Researcher: The target is a Nudix hydrolase domain-containing protein from Galdieria, possibly just one domain of it.

Target sequence: MEPFLVDERVVFQNYFCIYRRKVKLQQQQHSFDIIGHPNSNFSAALIFPFDTKKKTVTLVKEYHPGDNSFLYGFPGGLFDPKKHTSIVDTAKAELNEEAHWVAKQWYPLTSEQGILQDKYSRNRLHMFLAIDGETIDDYQPRDAEEYIEIVSDVHVHTLPRWVYEGKMALPSSCLVWLGLEKLKEMGWIEM

Starting minibinder: SRRELQRLYNRLQRLAAKHARAANLAKQSGDEATSELLRARAQSTQREMDVVVERIIEAREEEQ

Predicted starting complex, target first:
């Protein structure tokens, strides 16, 4: 029997929101607390920026409040419907702002629906491979509150080890494998 | 020049954002026709940026 949404309320609202949902599952009612970011239409992008000649990626090292640490990750950010009409255009902007990179070819690594961030989140992640690109010197400035270090020329063979060692959060760790599989499929890398 | 193309890219990005913000303001005031026109302009500006990226990369290749 399909789940039936009985009620949903905002029970906390700041930078992100917590929604309390009442759901009927198999004739029983359950209550769940769900996290989301409504100002982004519950959407974010992450980009795998691959240099086909060097076989390297450009990453960022960024403060992660949930871990109180700096982790490696892919450039990305929340969809901004006030600035962009599509998530891929947000992805292009985030790549420029965070990694100082532009690219000619863009391939979605998730469907248009995106992938659910986690069990108790209503946020969806849209992941992209960007290739045939390069660094640029004259880029858009980042927001003053963002603490991002660009990590250039990371060879792709390094990525599985960094995932294993816990140096990347789960979304970026997922993108490692989606990106490597796509690159293998396209013939840019070997097993 | 490649540097001039990079500056053009950044100008277009700011212009696209400006059109999108104006579209949002028009929608908030109930002017749906103006909002749709400005969103179409933001989209068109994004497509111009794609062309500029191709030219930036072509200019780099010619220098090599």
């Amino acid at each position: 029997m399909e789940p039936f949404l009985v009620d949903e309320r905002v029970v906390f609202q700041n930078y992100f929101c917590i929604y309390r949902r009442k759901v009927k599952l198999q004739q029983q009612q359950h209550s769940f607390d769900i996290i989301g970011h409504p100002n982004s239409n519950f959407s974010a992008a992450l980009i795998f920026p691959f240099d086909t000649k060097k076989k390297t990626v450009t990453l960022v090292k960024e403060y992660h409040p949930g871990d109180n640490s700096f982790l490696y990750g892919f450039p990305g950010g929340l969809f901004d419907p006030k600035k962009h009409t599509s998530i891929v255009d947000t992805a292009k902007a985030e790549l420029n702002e965070e990694a100082h990179w532009v690219a000619k070819q863009w391939y979605p690594l998730t469907s248009e629906q995106g992938i659910l961030q986690d069990k108790y989140s209503r946020n969806r992640l849209h992941m992209f491979l960007a290739i045939d690109g390069e660094t640029i010197d004259d880029y858009q400035p980042r927001d003053a509150e963002e603490y991002i270090e660009i990590v250039s020329d990371v060879h792709v063979h390094t990525l599985p080890r960094w995932v294993y060692e816990g140096k990347m959060a789960l979304p970026s760790s997922c993108l490692v494998w989606l990106g490597l599989e796509k690159l293998k499929e396209m013939g840019w890398i070997e097993m | 020049s490649r540097r001039e193309l990079q500056r053009l890219y950044n100008r277009l990005q700011r212009l696209a954002a400006k059109h999108a913000r104006a579209a949002n303001l028009a929608k908030q005031s109930g002017d749906e026709a103006t909002s749709e026109l400005l969103r179409a302009r933001a989209q068109s500006t994004q497509r111009e940026m794609d062309v500029v990226v191709e030219r930036i990369i072509e200019a780099r290749e010619e220098e090599q």

Modeller: All the structures and binding outcomes here are computed predictions, not measurements.

Researcher: If R2Y were made in the binder's first helix, would predicted binding suffer?

Modeller: Yes, it would. The binder's Arg2 forms a salt bridge with the target's Glu134, and with tyrosine there the complex has no reliable pose. Losing a positive charge beside an acidic stretch is a plausible cause. The starting design remains the incumbent, the best so far.

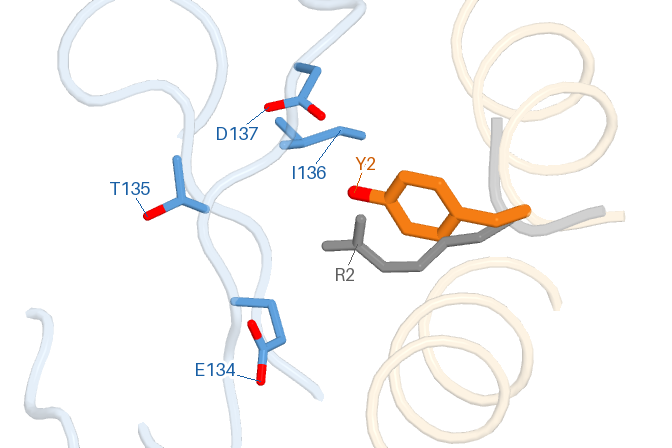
R2Y near the target's Glu134 to Asp137, with the old side chain gray, the new one orange and target residues blue. The close-ups each come from a single predicted structure, whose polar contacts are dashed; a bond that most other predictions lack is treated as absent in the text.

Researcher: Is N24Y, further along that helix, worth synthesizing if I want tighter binding?

Modeller: Likely so: predicted binding is far better. Asn24 only grazes the target's Lys82, whereas tyrosine lies against both Pro81 and Lys82. An aromatic face suits a proline ring and the hydrocarbon part of a lysine, which probably explains the gain. Nearby, the binder's Ala20 picks up target His84, and its Arg39 replaces its Gln43 against target Thr85. N24Y joins the incumbent.

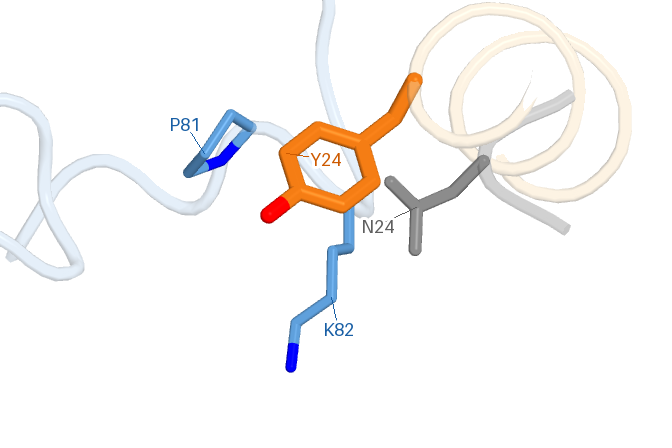
N24Y beside the target's Pro81 and Lys82.

Researcher: In the model, do I57S and R60L, both in the second helix, tighten or loosen the complex?

Modeller: They loosen it greatly. In the incumbent, Ile57 rests on the target's Lys104 and Glu134, while Arg60 lies against Glu134 and pairs with its charge. The variant cannot be placed with confidence. Serine gives up nonpolar bulk and leucine gives up the charge, but this step cannot divide the blame. Neither is kept.

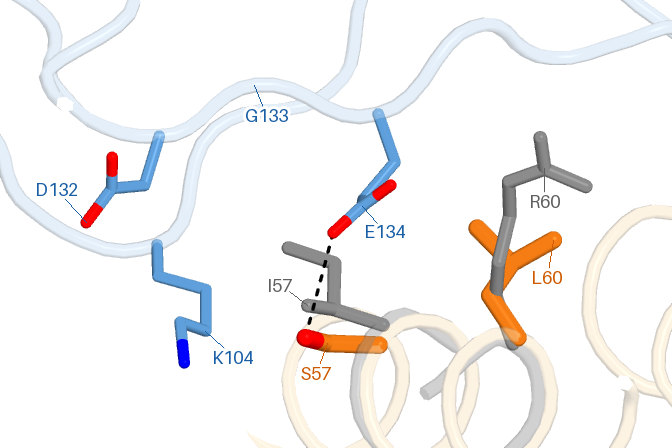
I57S and R60L with the target's Lys104 and Asp132 to Glu134.

Researcher: Is predicted binding diminished with R7L and A16F in the first helix?

Modeller: Yes, so both are dropped. Position 7 just brushes the target's Asp138 as either arginine or leucine. Ala16 hardly reaches target Lys83, while phenylalanine presses on Asp89, a carboxylate that makes a poor partner for a nonpolar ring. The binder's Gln6, Ala20 and Gln46 also lose packing. The ring may crowd the interface, though neither mutation is isolated here.

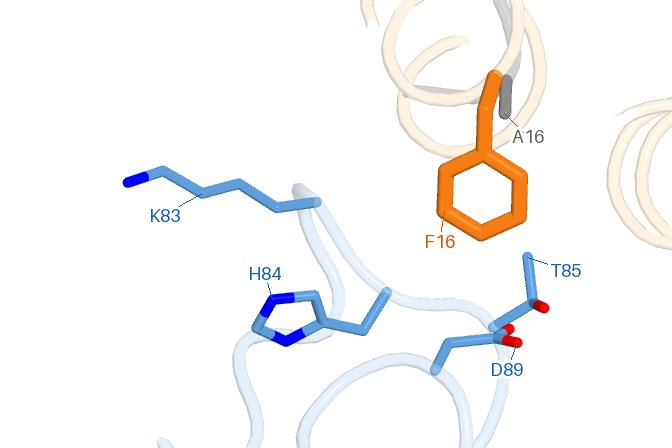
A16F near the target's Lys83, His84, Thr85 and Asp89.

Researcher: Estimate whether R7Y alone improves, impairs or maintains binding.

Modeller: It is predicted to maintain it. Arg7 has only a glancing contact with the target's Asp138, and tyrosine finds no lasting partner. This position seems to contribute little, which hints that A16F is the costlier half of the previous step. The incumbent stays.

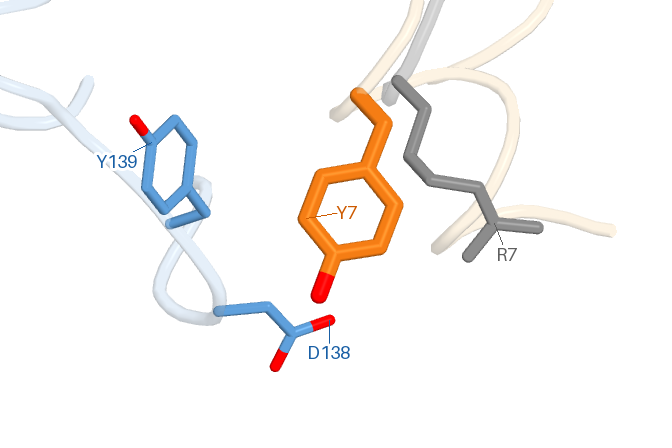
R7Y near the target's Asp138 and Tyr139.

Researcher: If you tried R2Q in the first helix with E54K in the second, what would you anticipate?

Modeller: A steep decline in predicted binding, so neither is carried forward. In the incumbent, Arg2 hydrogen-bonds to the backbone of the target's Thr135, while glutamine holds no consistent contact. Position 54 still lies against target Lys104, but now sets lysine against lysine, and the binder shifts its pose. Charge repulsion and the loss of Arg2 could both contribute.

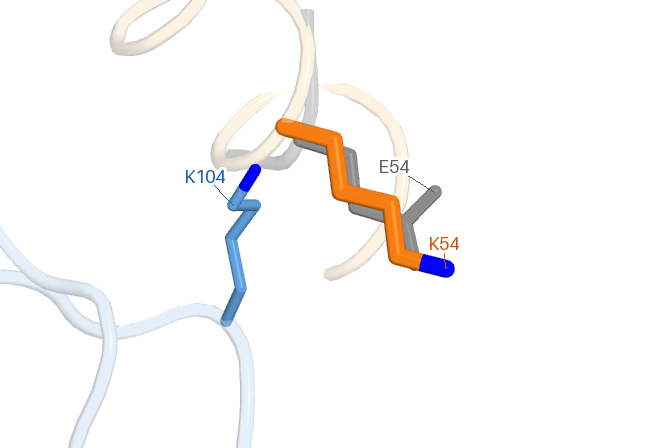
E54K next to the target's Lys104.

Researcher: If I57V were made in the second helix, would binding suffer?

Modeller: No, it is predicted to hold steady. Ile57 touches the target's Lys104 and Glu134. The shorter valine keeps only Lys104, which the binder's Val53 now also reaches. A slightly smaller branched, nonpolar side chain apparently suffices, but with no gain the incumbent keeps isoleucine.

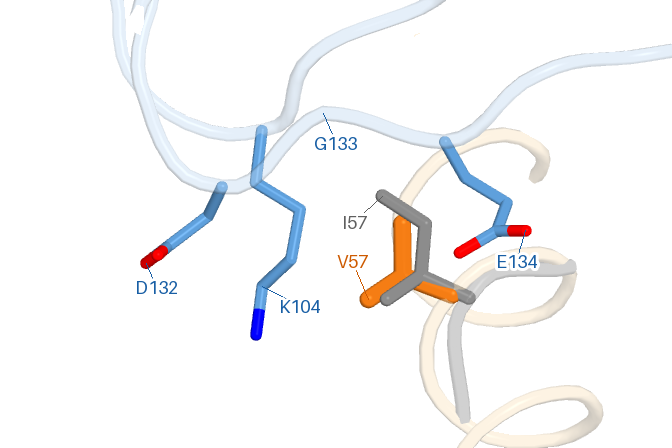
I57V with the target's Lys104 and Asp132 to Glu134.

Researcher: Would A16E, in the first helix, be worth making for tighter binding?

Modeller: No, it is predicted to bind far worse. Alanine only skims the target's Lys83, and glutamate brings a negative charge close to target Asp89. The binder's Gln6 also loses its packing against Asp138. Repulsion is the likely problem, and taken with the phenylalanine variant, this suggests position 16 is best left small and neutral. Ala16 stays.

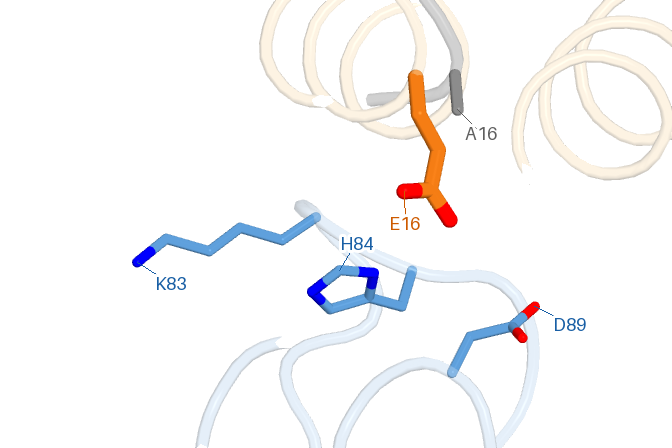
A16E near the target's Lys83, His84 and Asp89.

Researcher: Do N10D and Q13E, also in the first helix, tighten or loosen the modelled complex?

Modeller: They loosen it severely, and both are discarded. Asn10 hydrogen-bonds to the target's Gln140 and the backbone of Asp138, and Gln13 leans on Gln140. With the acids in place, no trustworthy pose emerges. Each swap removes an amide's hydrogen-bond donor and adds negative charge facing an already acidic loop, so either might be responsible.

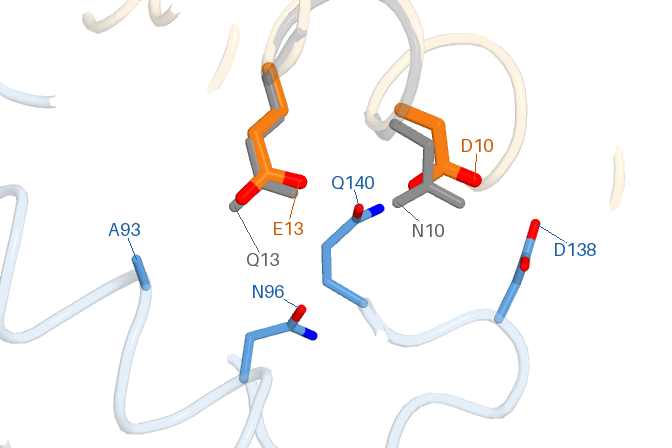
N10D and Q13E, laid onto the earlier design's pose, with the target's Ala93, Asn96, Asp138 and Gln140.

Researcher: Is binding diminished in the R60M variant, near the end of the second helix?

Modeller: Yes, sharply, according to the prediction. Arg60 packs against the target's Glu134 and forms a salt bridge with it, and the methionine variant has no dependable pose. Methionine is long and flexible too, so the missing charge and hydrogen-bond donors probably matter most. R60L may therefore account for much of the earlier loss. Arg60 is retained.

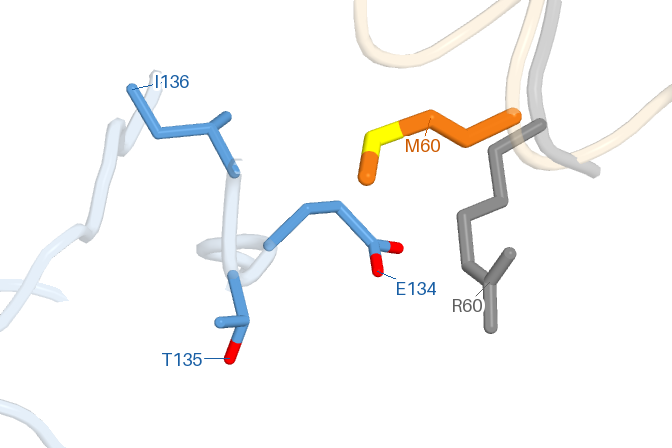
R60M beside the target's Glu134, Thr135 and Ile136.

Researcher: What is your estimate for N10Y in the first helix together with Q46N in the second?

Modeller: Binding is predicted to improve. Tyr10 gives up asparagine's hydrogen bond to the target's Gln140, but keeps the one to the Asp138 backbone and adds one to Asn96. Its ring settles against target Asn96, Ile136, Asp138, Tyr139 and Gln140. Position 46 rests on target Asp89 before and after. The contacts point to the tyrosine, which offers both a broad surface and a polar tip, but this step does not separate the mutations. Both enter the incumbent.

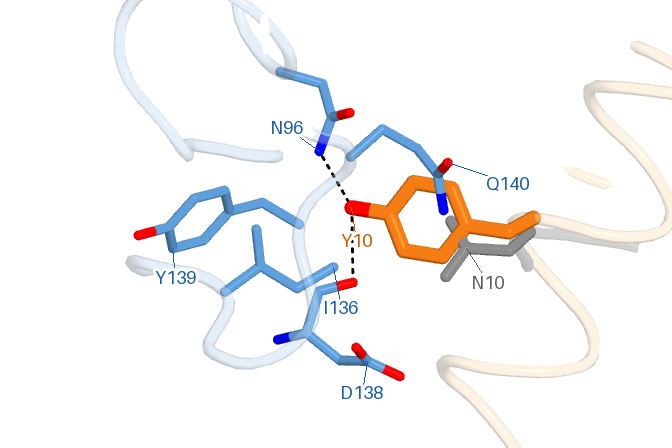
N10Y among the target's Asn96, Ile136, Asp138, Tyr139 and Gln140.

Researcher: What would you expect from A20Y in the first helix plus N46V in the second?

Modeller: A large drop in predicted binding. Ala20 fits against the target's Lys83 and His84, and Asn46 against Asp89, but the variant has no convincing pose. Tyrosine may be too large for alanine's spot, and valine puts a nonpolar, helix-unfriendly side chain beside a carboxylate. Either could do the damage, and the incumbent is unchanged.

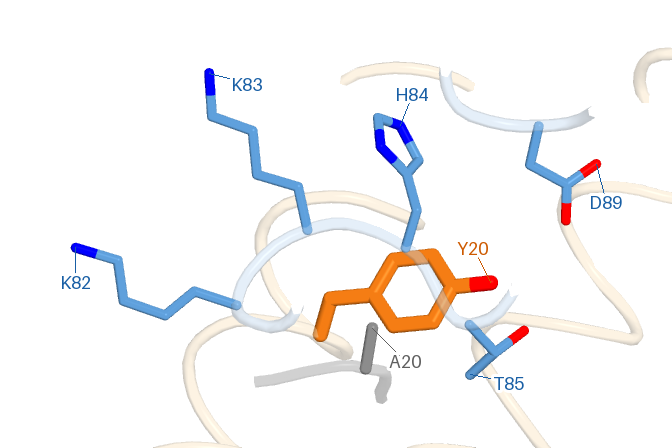
A20Y near the target's Lys82 to Thr85 and Asp89.

Researcher: Would binding suffer if I57D were made in the second helix?

Modeller: Yes, the predicted loss is large. Ile57 now sits on the target's Ala103, Lys104 and Glu134. Aspartate gains a salt bridge to Lys104, but also lands near the like-charged Glu134. In the other helix, the binder's Arg2 loses its salt bridge with target Asp137, and Gln6 lets go of Asp138. Since valine is tolerated and the serine variant fares badly, this site seems to want nonpolar packing more than an ion pair. Ile57 remains.

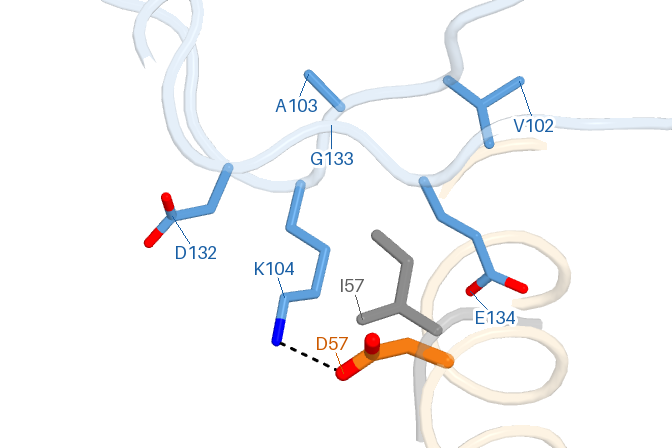
I57D with the target's Val102 to Lys104 and Asp132 to Glu134.

Researcher: Is E61R, a turn further along, worth synthesizing?

Modeller: Likely yes, as predicted binding is better. Glu61 sits close to the target's Asp132, acid against acid. Arginine forms salt bridges with Asp132 and Glu134 and lies along the latter, while the binder's Ile57 gains target Val102. Turning repulsion into attraction appears to outweigh the costs: Arg61 is near target Lys104, and the binder's Gln6 and Tyr10 lose some packing, including against Ile136. E61R joins the incumbent.

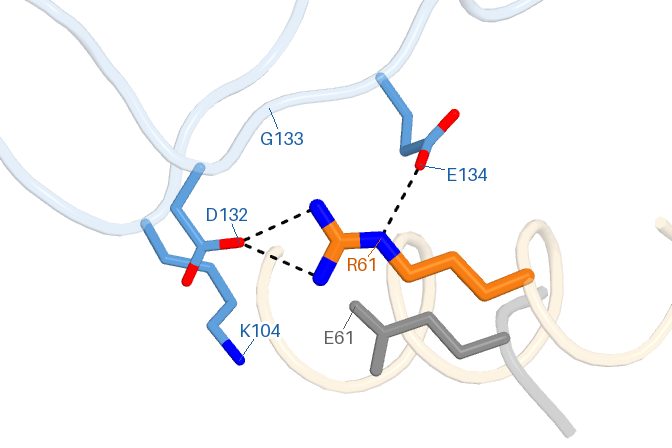
E61R with the target's Lys104 and Asp132 to Glu134.

Researcher: Does R60K, next door, tighten or loosen the modelled complex?

Modeller: Neither; it is about the same. In this incumbent, Arg60 hydrogen-bonds to the backbone of the target's Thr135. Lysine keeps that bond and adds one to the threonine's side chain. Set beside methionine and leucine, this suggests the position needs a positively charged donor, and either kind serves. The incumbent keeps arginine.

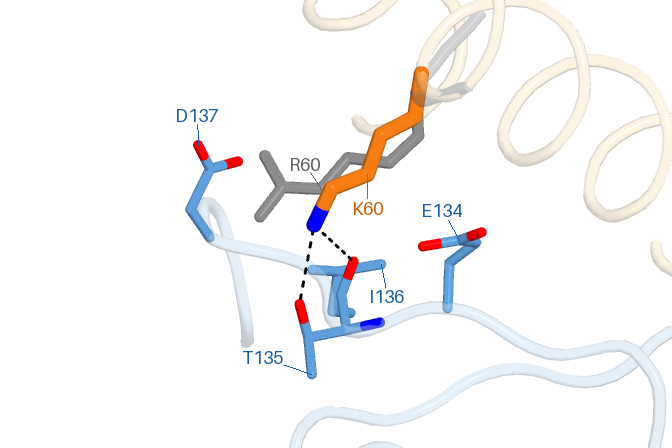
R60K near the target's Glu134 to Asp137.

Researcher: Is predicted binding diminished with A20R in the first helix and D50E in the second?

Modeller: Yes, greatly. Ala20 nestles against the target's Lys83 and His84, and Asp50 forms a salt bridge with Lys92. With both mutations, the binder's placement becomes uncertain. Arginine brings bulk and positive charge toward a lysine-rich loop, while glutamate keeps the charge but may reach too far. Their effects cannot be told apart, and neither is kept.

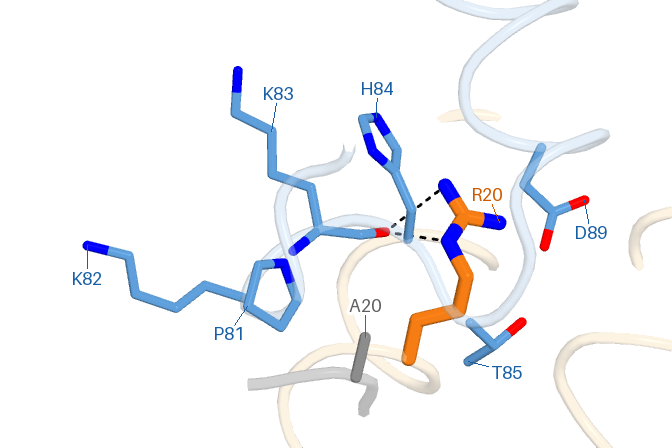
A20R near the target's Pro81 to Thr85 and Asp89.

Researcher: Which design comes out best overall?

Modeller: The one carrying N10Y, N24Y, Q46N and E61R. It has a confidently modelled interface and is predicted to bind far better than the start.

Final sequence: SRRELQRLYYRLQRLAAKHARAAYLAKQSGDEATSELLRARAQSTNREMDVVVERIIEARREEQ

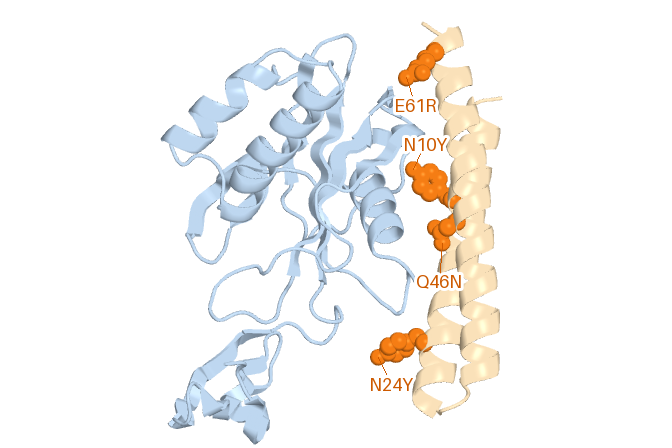
The final complex, with the target pale blue, the binder pale orange and the side chains that differ from the start as orange spheres.

Researcher: What does this target want from a binder?

Modeller: On the first helix, the predictions favor tyrosine at position 24, against the target's Pro81 and Lys82. They also favor Tyr10, introduced alongside Asn46, against target Asn96, Tyr139 and Gln140. Small residues look safest at positions 16 and 20, though the evidence for 20 comes only from paired mutations. Position 7 seems tolerant.

Around the target's acidic stretch from Asp132 to Asp138, they favor positive charge: arginine at binder positions 2 and 61, and arginine or lysine at 60. Position 57 does best with isoleucine or valine against target Lys104. The best design also retains salt bridges from its Arg47 to target Asp89 and from its Asp50 to target Lys92, and keeps its Glu54 against Lys104, though none of these is tested alone.

The predictions argue against acids at binder positions 16, 57 and 61, against acids at 10 and 13 together, against a nonpolar residue at 60, and probably against lysine at 54. A new salt bridge is no guarantee of better predicted binding if it replaces nonpolar packing and sits beside a like charge.